# Varying a minibinder against a Rha family transcriptional regulator

The target is a Rha family transcriptional regulator from Lactobacillales.

Target sequence: MRFQIAKPTKGSKGGRPKKIYQLNEEQATLLITYLDNTPQVRAFKKELVRQFYAMKTKLLQRQLVRTSGKAGRREMTNAIKESPVLSDKWYVYSNFTKLLYKTALGYDVSKLREARSVDKKATPLDFLNKNELDALNKRQNQITTLIDLGMDYQAIKDVLSNQGVIYQTTLKIPEKARN

Starting binder sequence: MPTIEQLEQIVDITRGRYATHKARFKARIKNGGPVTPEALKLLIRAHVRYLGSVDVLEAERERQQ

A model of the two together, with the target as the first chain:
């Protein structure tokens, strides 16, 4: 629960931006619009308010993407911890991280970091482009769902390996990423 | 792996939970109330679970065709 959204410059509630979870109506609308604009949500709804993405603030949109991605990783970790079938030791989390990258992008995360000259501190946003991030997030949410369904690591690995790679990437540094 | 019908039911449940938390979140902001860390966590958790359930269902549909 480290979801933090920058306040607008004008009309913000008193005080300064910090680790608070108080949103104004505009920030809440942008958050909901961002969540609703994912492909899966759009497929089950005929109406979307995509205009907020296009013209409000690119900085806020970038922060929403970062915050949503961090929350998705945390939800996978939480599902592992809450699973009665899985160990909550860090080894299980490490195994799922490897599975995530291999089945989303086709490579171990360590290989991608080495090839792209980033260290273990780098976040996915630092070295993955939009298509790679989308694939990673999609697989992450699938792993979370399969864990919630009570499956163990090997069963999840078998399911995801049989589905194939979502976005087979390359070890070459991609052209400038677009958010 | 659950059946297609079971996965469809899970999607319906997670869609409903996401819609509920979204409505509660909007209402809190509209009424000038503070958004608690718990409310934000519940909204994001519901969204993640909904997206994942849809993707699991779609992948299983593709596998079975």
């Amino acid at each position: 629960m480290r979801f933090q959204i920058a306040k607008p410059t004008k009309g913000s509630k008193g005080g300064r931006p910090k680790k608070i979870y108080q949103l104004n109506e505009e920030q809440a609308t942008l958050l909901i619009t961002y969540l609703d604009n994912t492909p899966q949500v759009r497929a089950f709804k005929k109406e979307l308010v995509r205009q907020f993405y296009a013209m409000k603030t690119k900085l806020l949109q970038r922060q929403l993407v970062r915050t949503s991605g961090k929350a998705g990783r945390r939800e996978m970790t939480n599902a592992i911890k809450e699973s009665p079938v899985l160990s909550d030791k860090w080894y299980v989390y490490s195994n799922f991280t490897k599975l995530l990258y291999k089945t989303a992008l086709g490579y171990d995360v360590s290989k991608l970091r080495e090839a792209r000259s980033v260290d273990k501190k780098a976040t996915p946003l630092d070295f993955l482009n939009k298509n790679e991030l989308d694939a990673l997030n999609k697989r992450q949410n699938q792993i979370t769902t399969l864990i919630d369904l009570g499956m163990d690591y090997q069963a999840i690995k078998d399911v995801l390996s049989n589905q194939g790679v979502i976005y087979q990437t390359t070890l070459k540094i991609p052209e400038k990423a677009r958010n | 792996m659950p059946t297609i019908e079971q996965l469809e039911q899970i999607v319906d449940i997670t869609r409903g939970r996401y819609a509920t938390h979204k409505a509660r979140f909007k209402a809190r902001i509209k009424n000038g109330g503070p958004v608690t860390p718990e409310a934000l966590k519940l909204l994001i958790r519901a969204h993640v679970r909904y997206l994942g359930s849809v993707d699991v269902l779609e992948a299983e549909r593709e596998r079975q065709q």

Every structure and binding outcome here is computed rather than measured.

## The helix 1 face and the middle of helix 2

Step 1 applies p.Ile29Leu, p.Lys41Asp and p.Arg45Gly to the starting binder, our first reference. In helix 1, Ile29 rests on target Leu23, Glu25 and Ala28. In helix 2, Lys41 has no steady partner, while Arg45 forms salt bridges with target Glu75 and Glu82.

The model suggests that these mutations leave affinity higher than before, so this variant becomes the reference. Leu29 keeps only target Ala28, Gly45 hardly reaches the target, and Asp41 pairs with target Arg74. Placing an acid beside that arginine plausibly helps, though no mutation is tested alone.

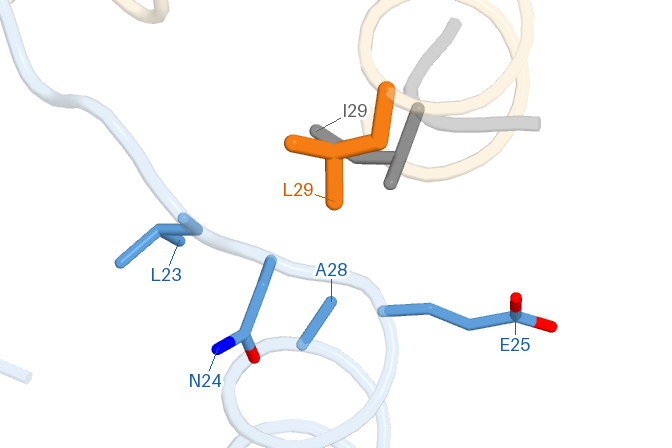
Binder p.Ile29Leu, with the old side chain gray, the new one orange, and target Leu23, Asn24, Glu25 and Ala28 blue. Throughout, dashed lines are the polar contacts of just the one model drawn; some don't hold up in repeat predictions, and the text doesn't count them.

Step 2 combines p.Tyr18Phe, p.Lys22Arg and p.Arg49Met. Target Asp36 takes a hydrogen bond from binder Tyr18 and a salt bridge from binder Lys22, while binder Arg49 bridges target Glu75 and Asp148.

Here's the takeaway: predicted binding deteriorates sharply, and the reference stays. The binder docks differently, with Arg22 on target Leu149 and its Phe18 and Met49 only grazing the surface. Losing a hydroxyl and a positive charge probably leaves the target's acids without suitable partners.

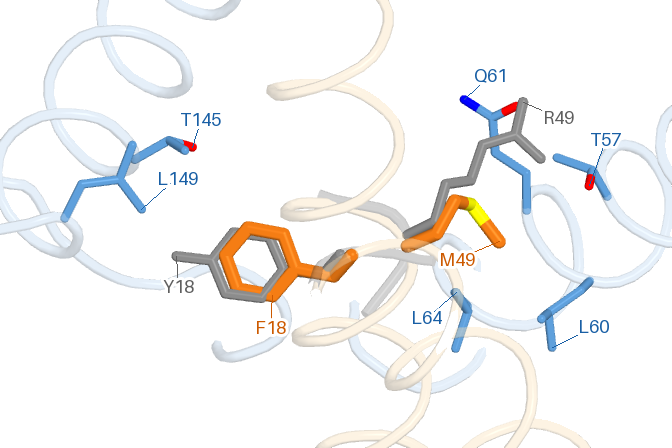
Binder p.Arg49Met and p.Tyr18Phe, with the old binder laid onto the new pose, near target Leu60, Leu64, Thr145 and Leu149.

Step 3 brings p.Gly45Pro, p.Tyr50Phe and p.Arg63Pro into helix 2. Gly45 brushes target Glu75, Tyr50 lies against target Val41, and Arg63 makes no lasting contact.

As a result of these mutations, predicted affinity decreases, and they are dropped. Pro45 now meets target Glu75 and Phe50 adds target Phe44, although binder Val35 loses its backbone hydrogen bond with target Tyr21. Proline cannot donate a helical hydrogen bond, so strain may outweigh the added packing.

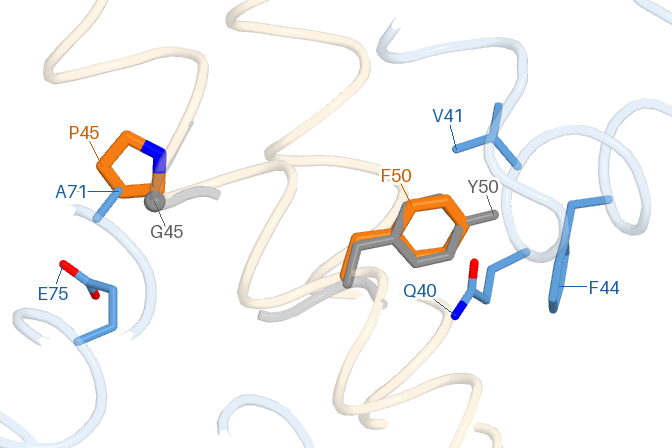
Binder p.Tyr50Phe and p.Gly45Pro with target Val41, Phe44 and Glu75.

Step 4 is p.Leu51Asp, replacing a leucine that sits against target Thr38 and Gln40.

Compared with the reference, it is predicted to reduce affinity and is not kept. Asp51 hydrogen-bonds to target Asn141 instead, and helix 1 loses some packing. A short, charged side chain seems a poor substitute for leucine's nonpolar bulk.

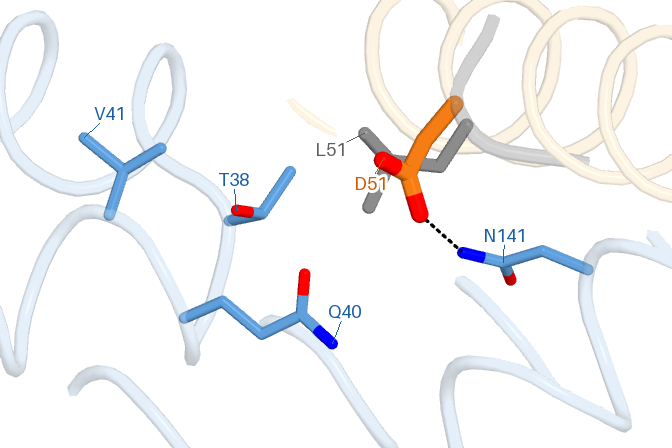
Binder p.Leu51Asp among target Thr38, Gln40, Val41 and Asn141.

Step 5 joins p.Lys26His, p.His47Ile and p.Tyr50Ile. Binder Lys26 touches target Ile32, and Tyr50 touches target Val41. Binder His47 hydrogen-bonds to the target's Thr38 and Leu35 backbone.

Honestly, this mutant looks like a long step backward in the prediction, and it is set aside. It cannot be placed reliably on the target, so there are no new contacts to interpret. Isoleucine's inability to form side-chain hydrogen bonds at position 47 is one possible cause.

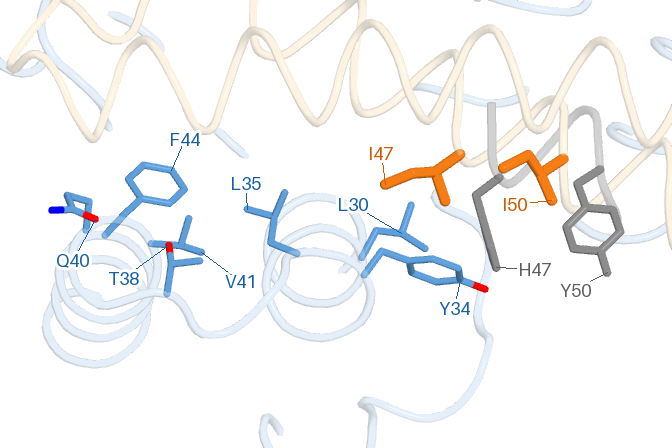
Binder p.His47Ile and p.Tyr50Ile with target Leu35, Thr38, Val41 and Phe44.

Step 6 tries p.His47Asn alone, changing that same partner of target Leu35 and Thr38.

The model suggests that affinity remains about where it was, and the reference keeps histidine. Asn47 retains the packing and backbone hydrogen bond at target Leu35 but lets go of target Thr38, which therefore seems the less important partner.

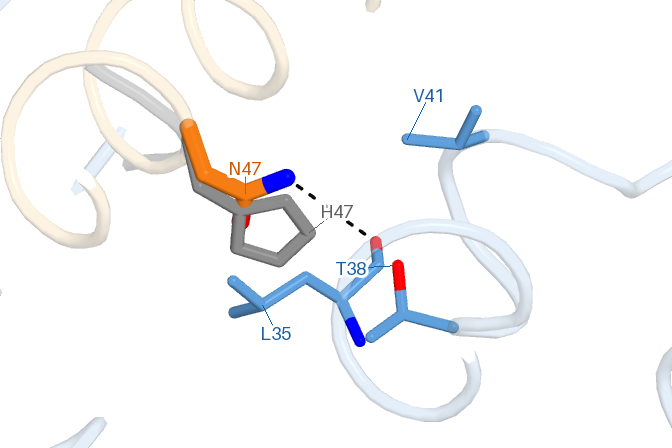
Binder p.His47Asn beside target Leu35, Thr38 and Val41.

## From the start of helix 2 to its center

Step 7 makes p.Pro37Val, p.Leu51Ser and p.Ala59Leu. Pro37 leans on target loop residues Lys19 and Tyr21, Leu51 on target Thr38 and Gln40, and Ala59 on target Gln163.

The takeaway is that modelled binding deteriorates greatly, so none is retained. Val37 and Leu59 keep the old partners, and Val37 adds a backbone hydrogen bond, but Ser51 only skims target Asn141. Given step 4, losing Leu51 is the leading suspect, though unproven.

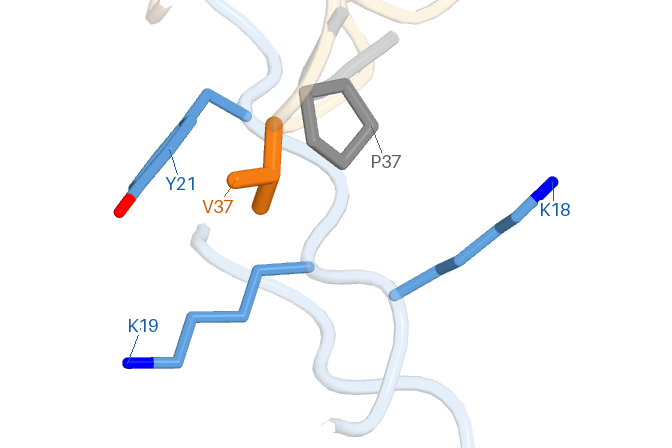
Binder p.Pro37Val with target Lys18, Lys19 and Tyr21.

Step 8, p.Pro37Lys, changes only the proline beside target Lys19 and Tyr21.

With this mutation, computed affinity roughly holds, and the reference is unchanged. Lys37 keeps both contacts and gains a backbone hydrogen bond with target Lys19, but its positive charge approaches target Arg74. The two effects may cancel.

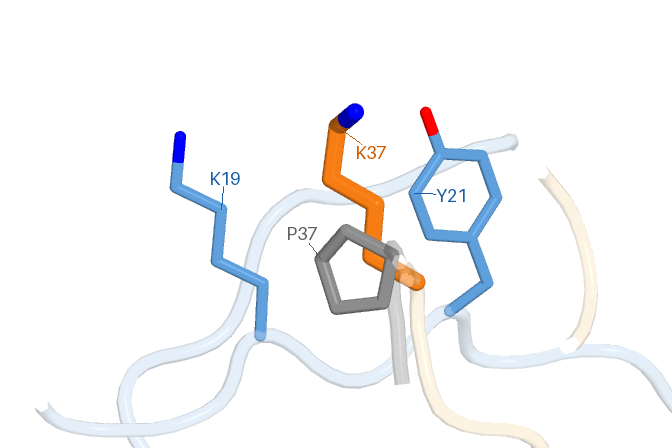
Binder p.Pro37Lys next to target Lys19 and Tyr21.

Step 9 introduces p.Val48Tyr where valine nestles against target Ala71, Gly72 and Glu75.

Relative to the reference, it is predicted to roughly preserve affinity and is not adopted. Tyr48 keeps target Gly72 but exchanges the other two for target Ser68 and Asn141, while helix 1 sheds some packing. The ring appears to relocate contact without a net gain.

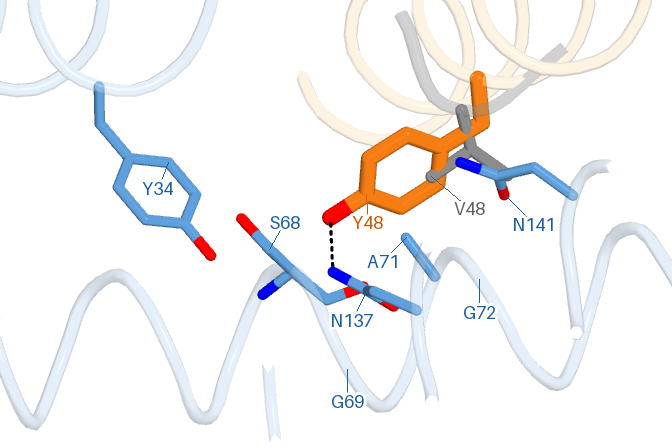
Binder p.Val48Tyr among target Ser68, Ala71, Gly72 and Asn141.

Step 10 groups p.Tyr18Lys, p.Pro37Ile and p.Arg49Tyr. Tyr18 engages target Leu35 and Asp36, Pro37 meets target Lys19 and Tyr21, and Arg49 pairs with target Glu75 and Asp148.

Frankly, the modelled mutant looks like a major setback and is discarded. No dependable docking emerges, so contacts cannot explain it. As in step 2, binder Tyr18 and Arg49 are both replaced, suggesting that at least one matters.

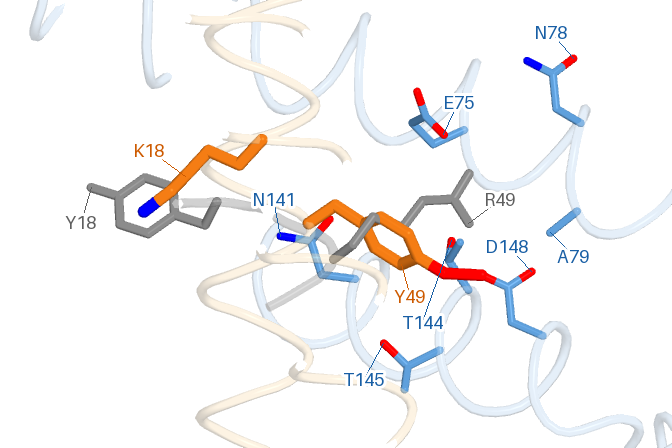
Binder p.Arg49Tyr and p.Tyr18Lys with target Glu75, Thr144, Thr145 and Asp148.

Step 11, p.Val48Ile, returns to the valine on target Ala71, Gly72 and Glu75.

The model puts affinity higher than before, and Ile48 enters the reference. It reaches target Asn141, as tyrosine does, but still holds target Ala71 and Glu75. One extra carbon on a branched side chain probably fills this space better than either valine or a large ring.

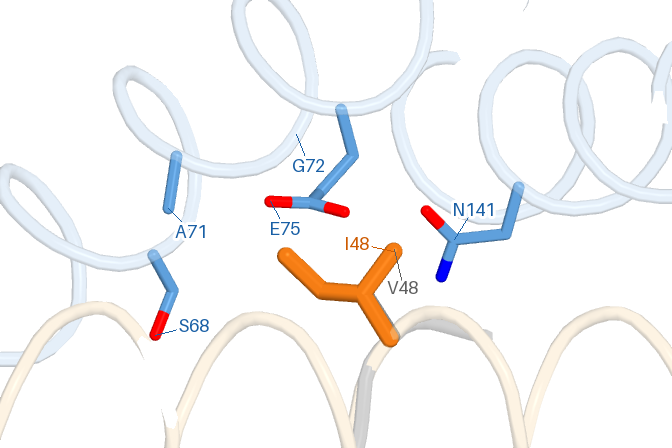
Binder p.Val48Ile among target Ala71, Gly72, Glu75 and Asn141.

## The later turns of helix 2

Step 12 tests p.Asp55Asn, where the aspartate lies against target Lys138 and Gln142.

The upshot is that predicted binding deteriorates, so Asp55 stays. Asn55 has the same neighbors, and although binder Val35 loses packing with target Tyr21, the local contacts do not explain the result. The negative charge may provide a longer-range attraction to target Lys138.

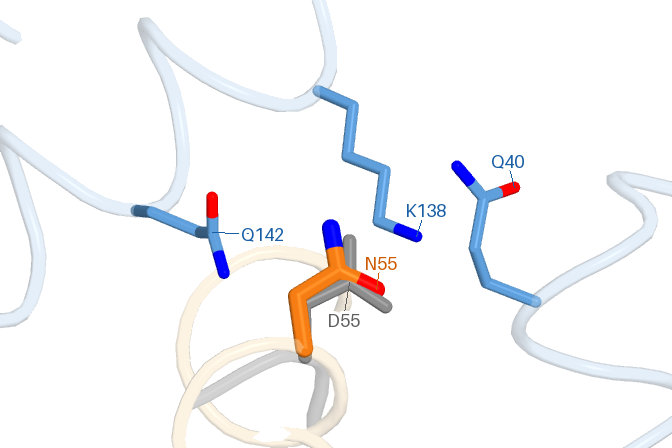
Binder p.Asp55Asn with target Gln40, Lys138 and Gln142.

Step 13 is p.Ser53Gln, at a serine whose backbone hydrogen-bonds to target Thr145.

As a result, expected affinity decreases steeply, and the mutation is rejected. Gln53 presses on target Thr145 and hydrogen-bonds to target Asp148, but the binder shifts, losing the backbone bond and packing elsewhere. A longer side chain likely prevents the helix from sitting so close.

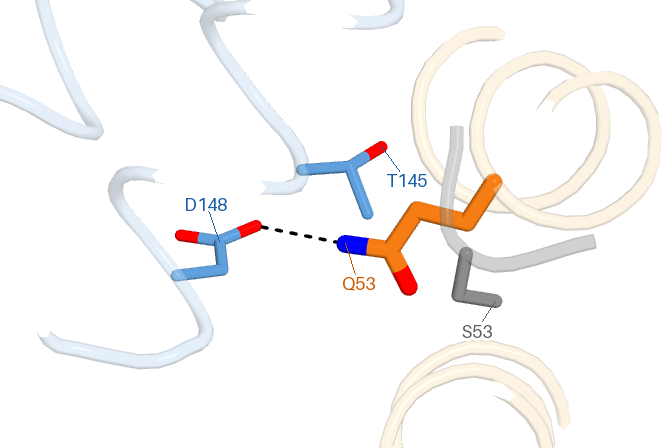
Binder p.Ser53Gln beside target Thr145 and Asp148.

Step 14 makes p.Val56Glu, at a valine tucked among target Gln142, Thr145 and Leu146.

Against the reference, it is predicted to reduce affinity severely, and valine remains. The binder adopts another pose, in which Glu56 has no stable partner. Burying a carboxylate in the original, partly nonpolar site is probably too costly.

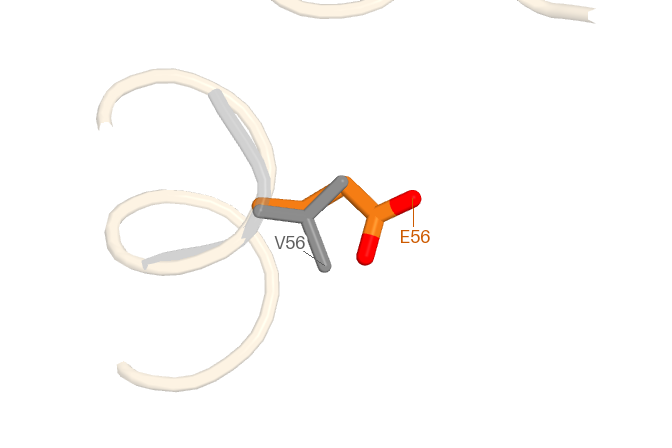
Binder p.Val56Glu, with the old binder laid onto the new pose and no target residue close enough to draw.

## Where both helices meet the target

Step 15 places p.Ile10Trp in helix 1, where isoleucine touches target Leu149.

Honestly, this mutant looks like an improvement in the model, and it becomes the reference. Trp10 covers both target Asp148 and Leu149. Elsewhere, binder Met1 gains target Leu146, and binder Asp41 adds a backbone hydrogen bond to target Arg74. The broad indole ring plausibly buries more of the target helix.

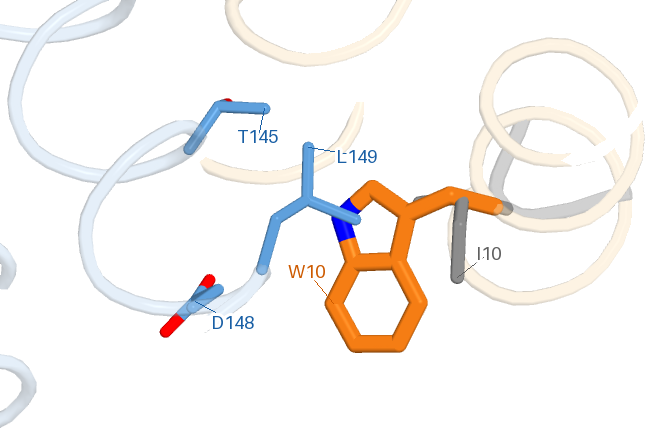
Binder p.Ile10Trp with target Thr145, Asp148 and Leu149.

Step 16 applies p.Arg49Ala. Besides forming salt bridges with target Glu75 and Asp148, the arginine hydrogen-bonds to that glutamate's backbone and rests on target Thr144.

The model suggests that affinity ends up far lower, so Arg49 is retained. The binder settles differently, with Ala49 scarcely reaching target Leu59. This single mutation implies that the arginine anchors the pose, and its loss may also contribute in steps 2 and 10.

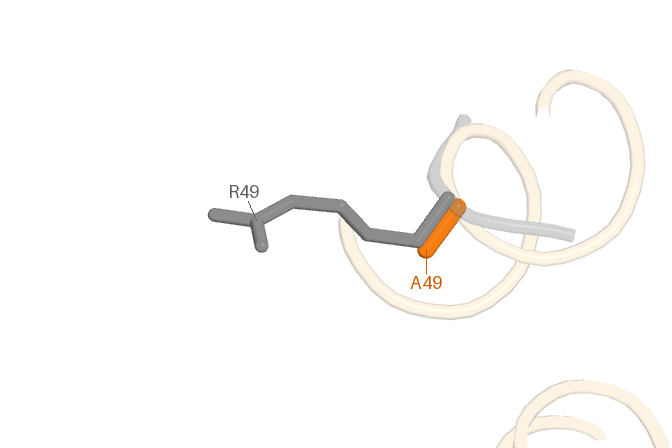
Binder p.Arg49Ala, with the old binder overlaid on the new pose and no target residue near enough to show.

## The whole interface

The best design overall is the reference from step 15, carrying p.Ile10Trp, p.Ile29Leu, p.Lys41Asp, p.Arg45Gly and p.Val48Ile. It is predicted to bind far better than the start, with a confidently modelled interface.

Its sequence: MPTIEQLEQWVDITRGRYATHKARFKARLKNGGPVTPEALDLLIGAHIRYLGSVDVLEAERERQQ

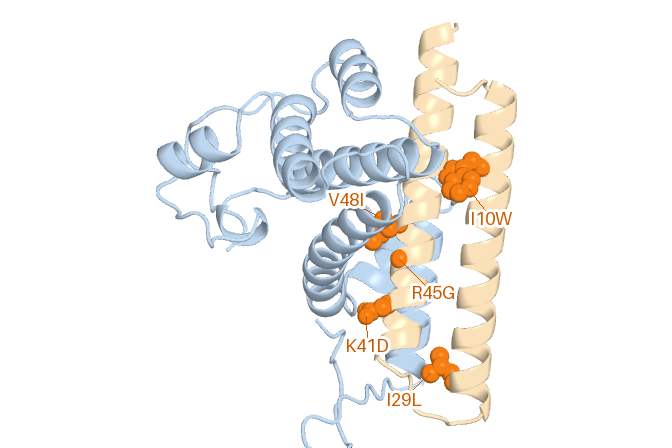
The final complex, with the target pale blue, the binder pale orange and side chains that differ from the start as orange spheres.

The predictions favor a helix 2 that matches the target's charges: Arg49 between target Glu75 and Asp148, Asp55 near target Lys138, and possibly Asp41 opposite target Arg74. Around these, they favor nonpolar side chains at binder positions 48, 51 and 56 (isoleucine, leucine and valine) and a small one at 53. Position 47 accepts histidine or asparagine, both of which hydrogen-bond to the target Leu35 backbone, and position 37 tolerates lysine.

On helix 1, they favor a broad aromatic residue at position 10 over target Asp148 and Leu149. Keeping binder Tyr18 and Lys22 beside target Asp36 looks prudent, though neither is tested alone.

They argue against removing binder Arg49, neutralizing position 55, putting acids at 51 or 56, lengthening 53 and, less certainly, adding prolines within helix 2. A new hydrogen bond, as at 51 or 53, is not expected to repay the loss of a close fit.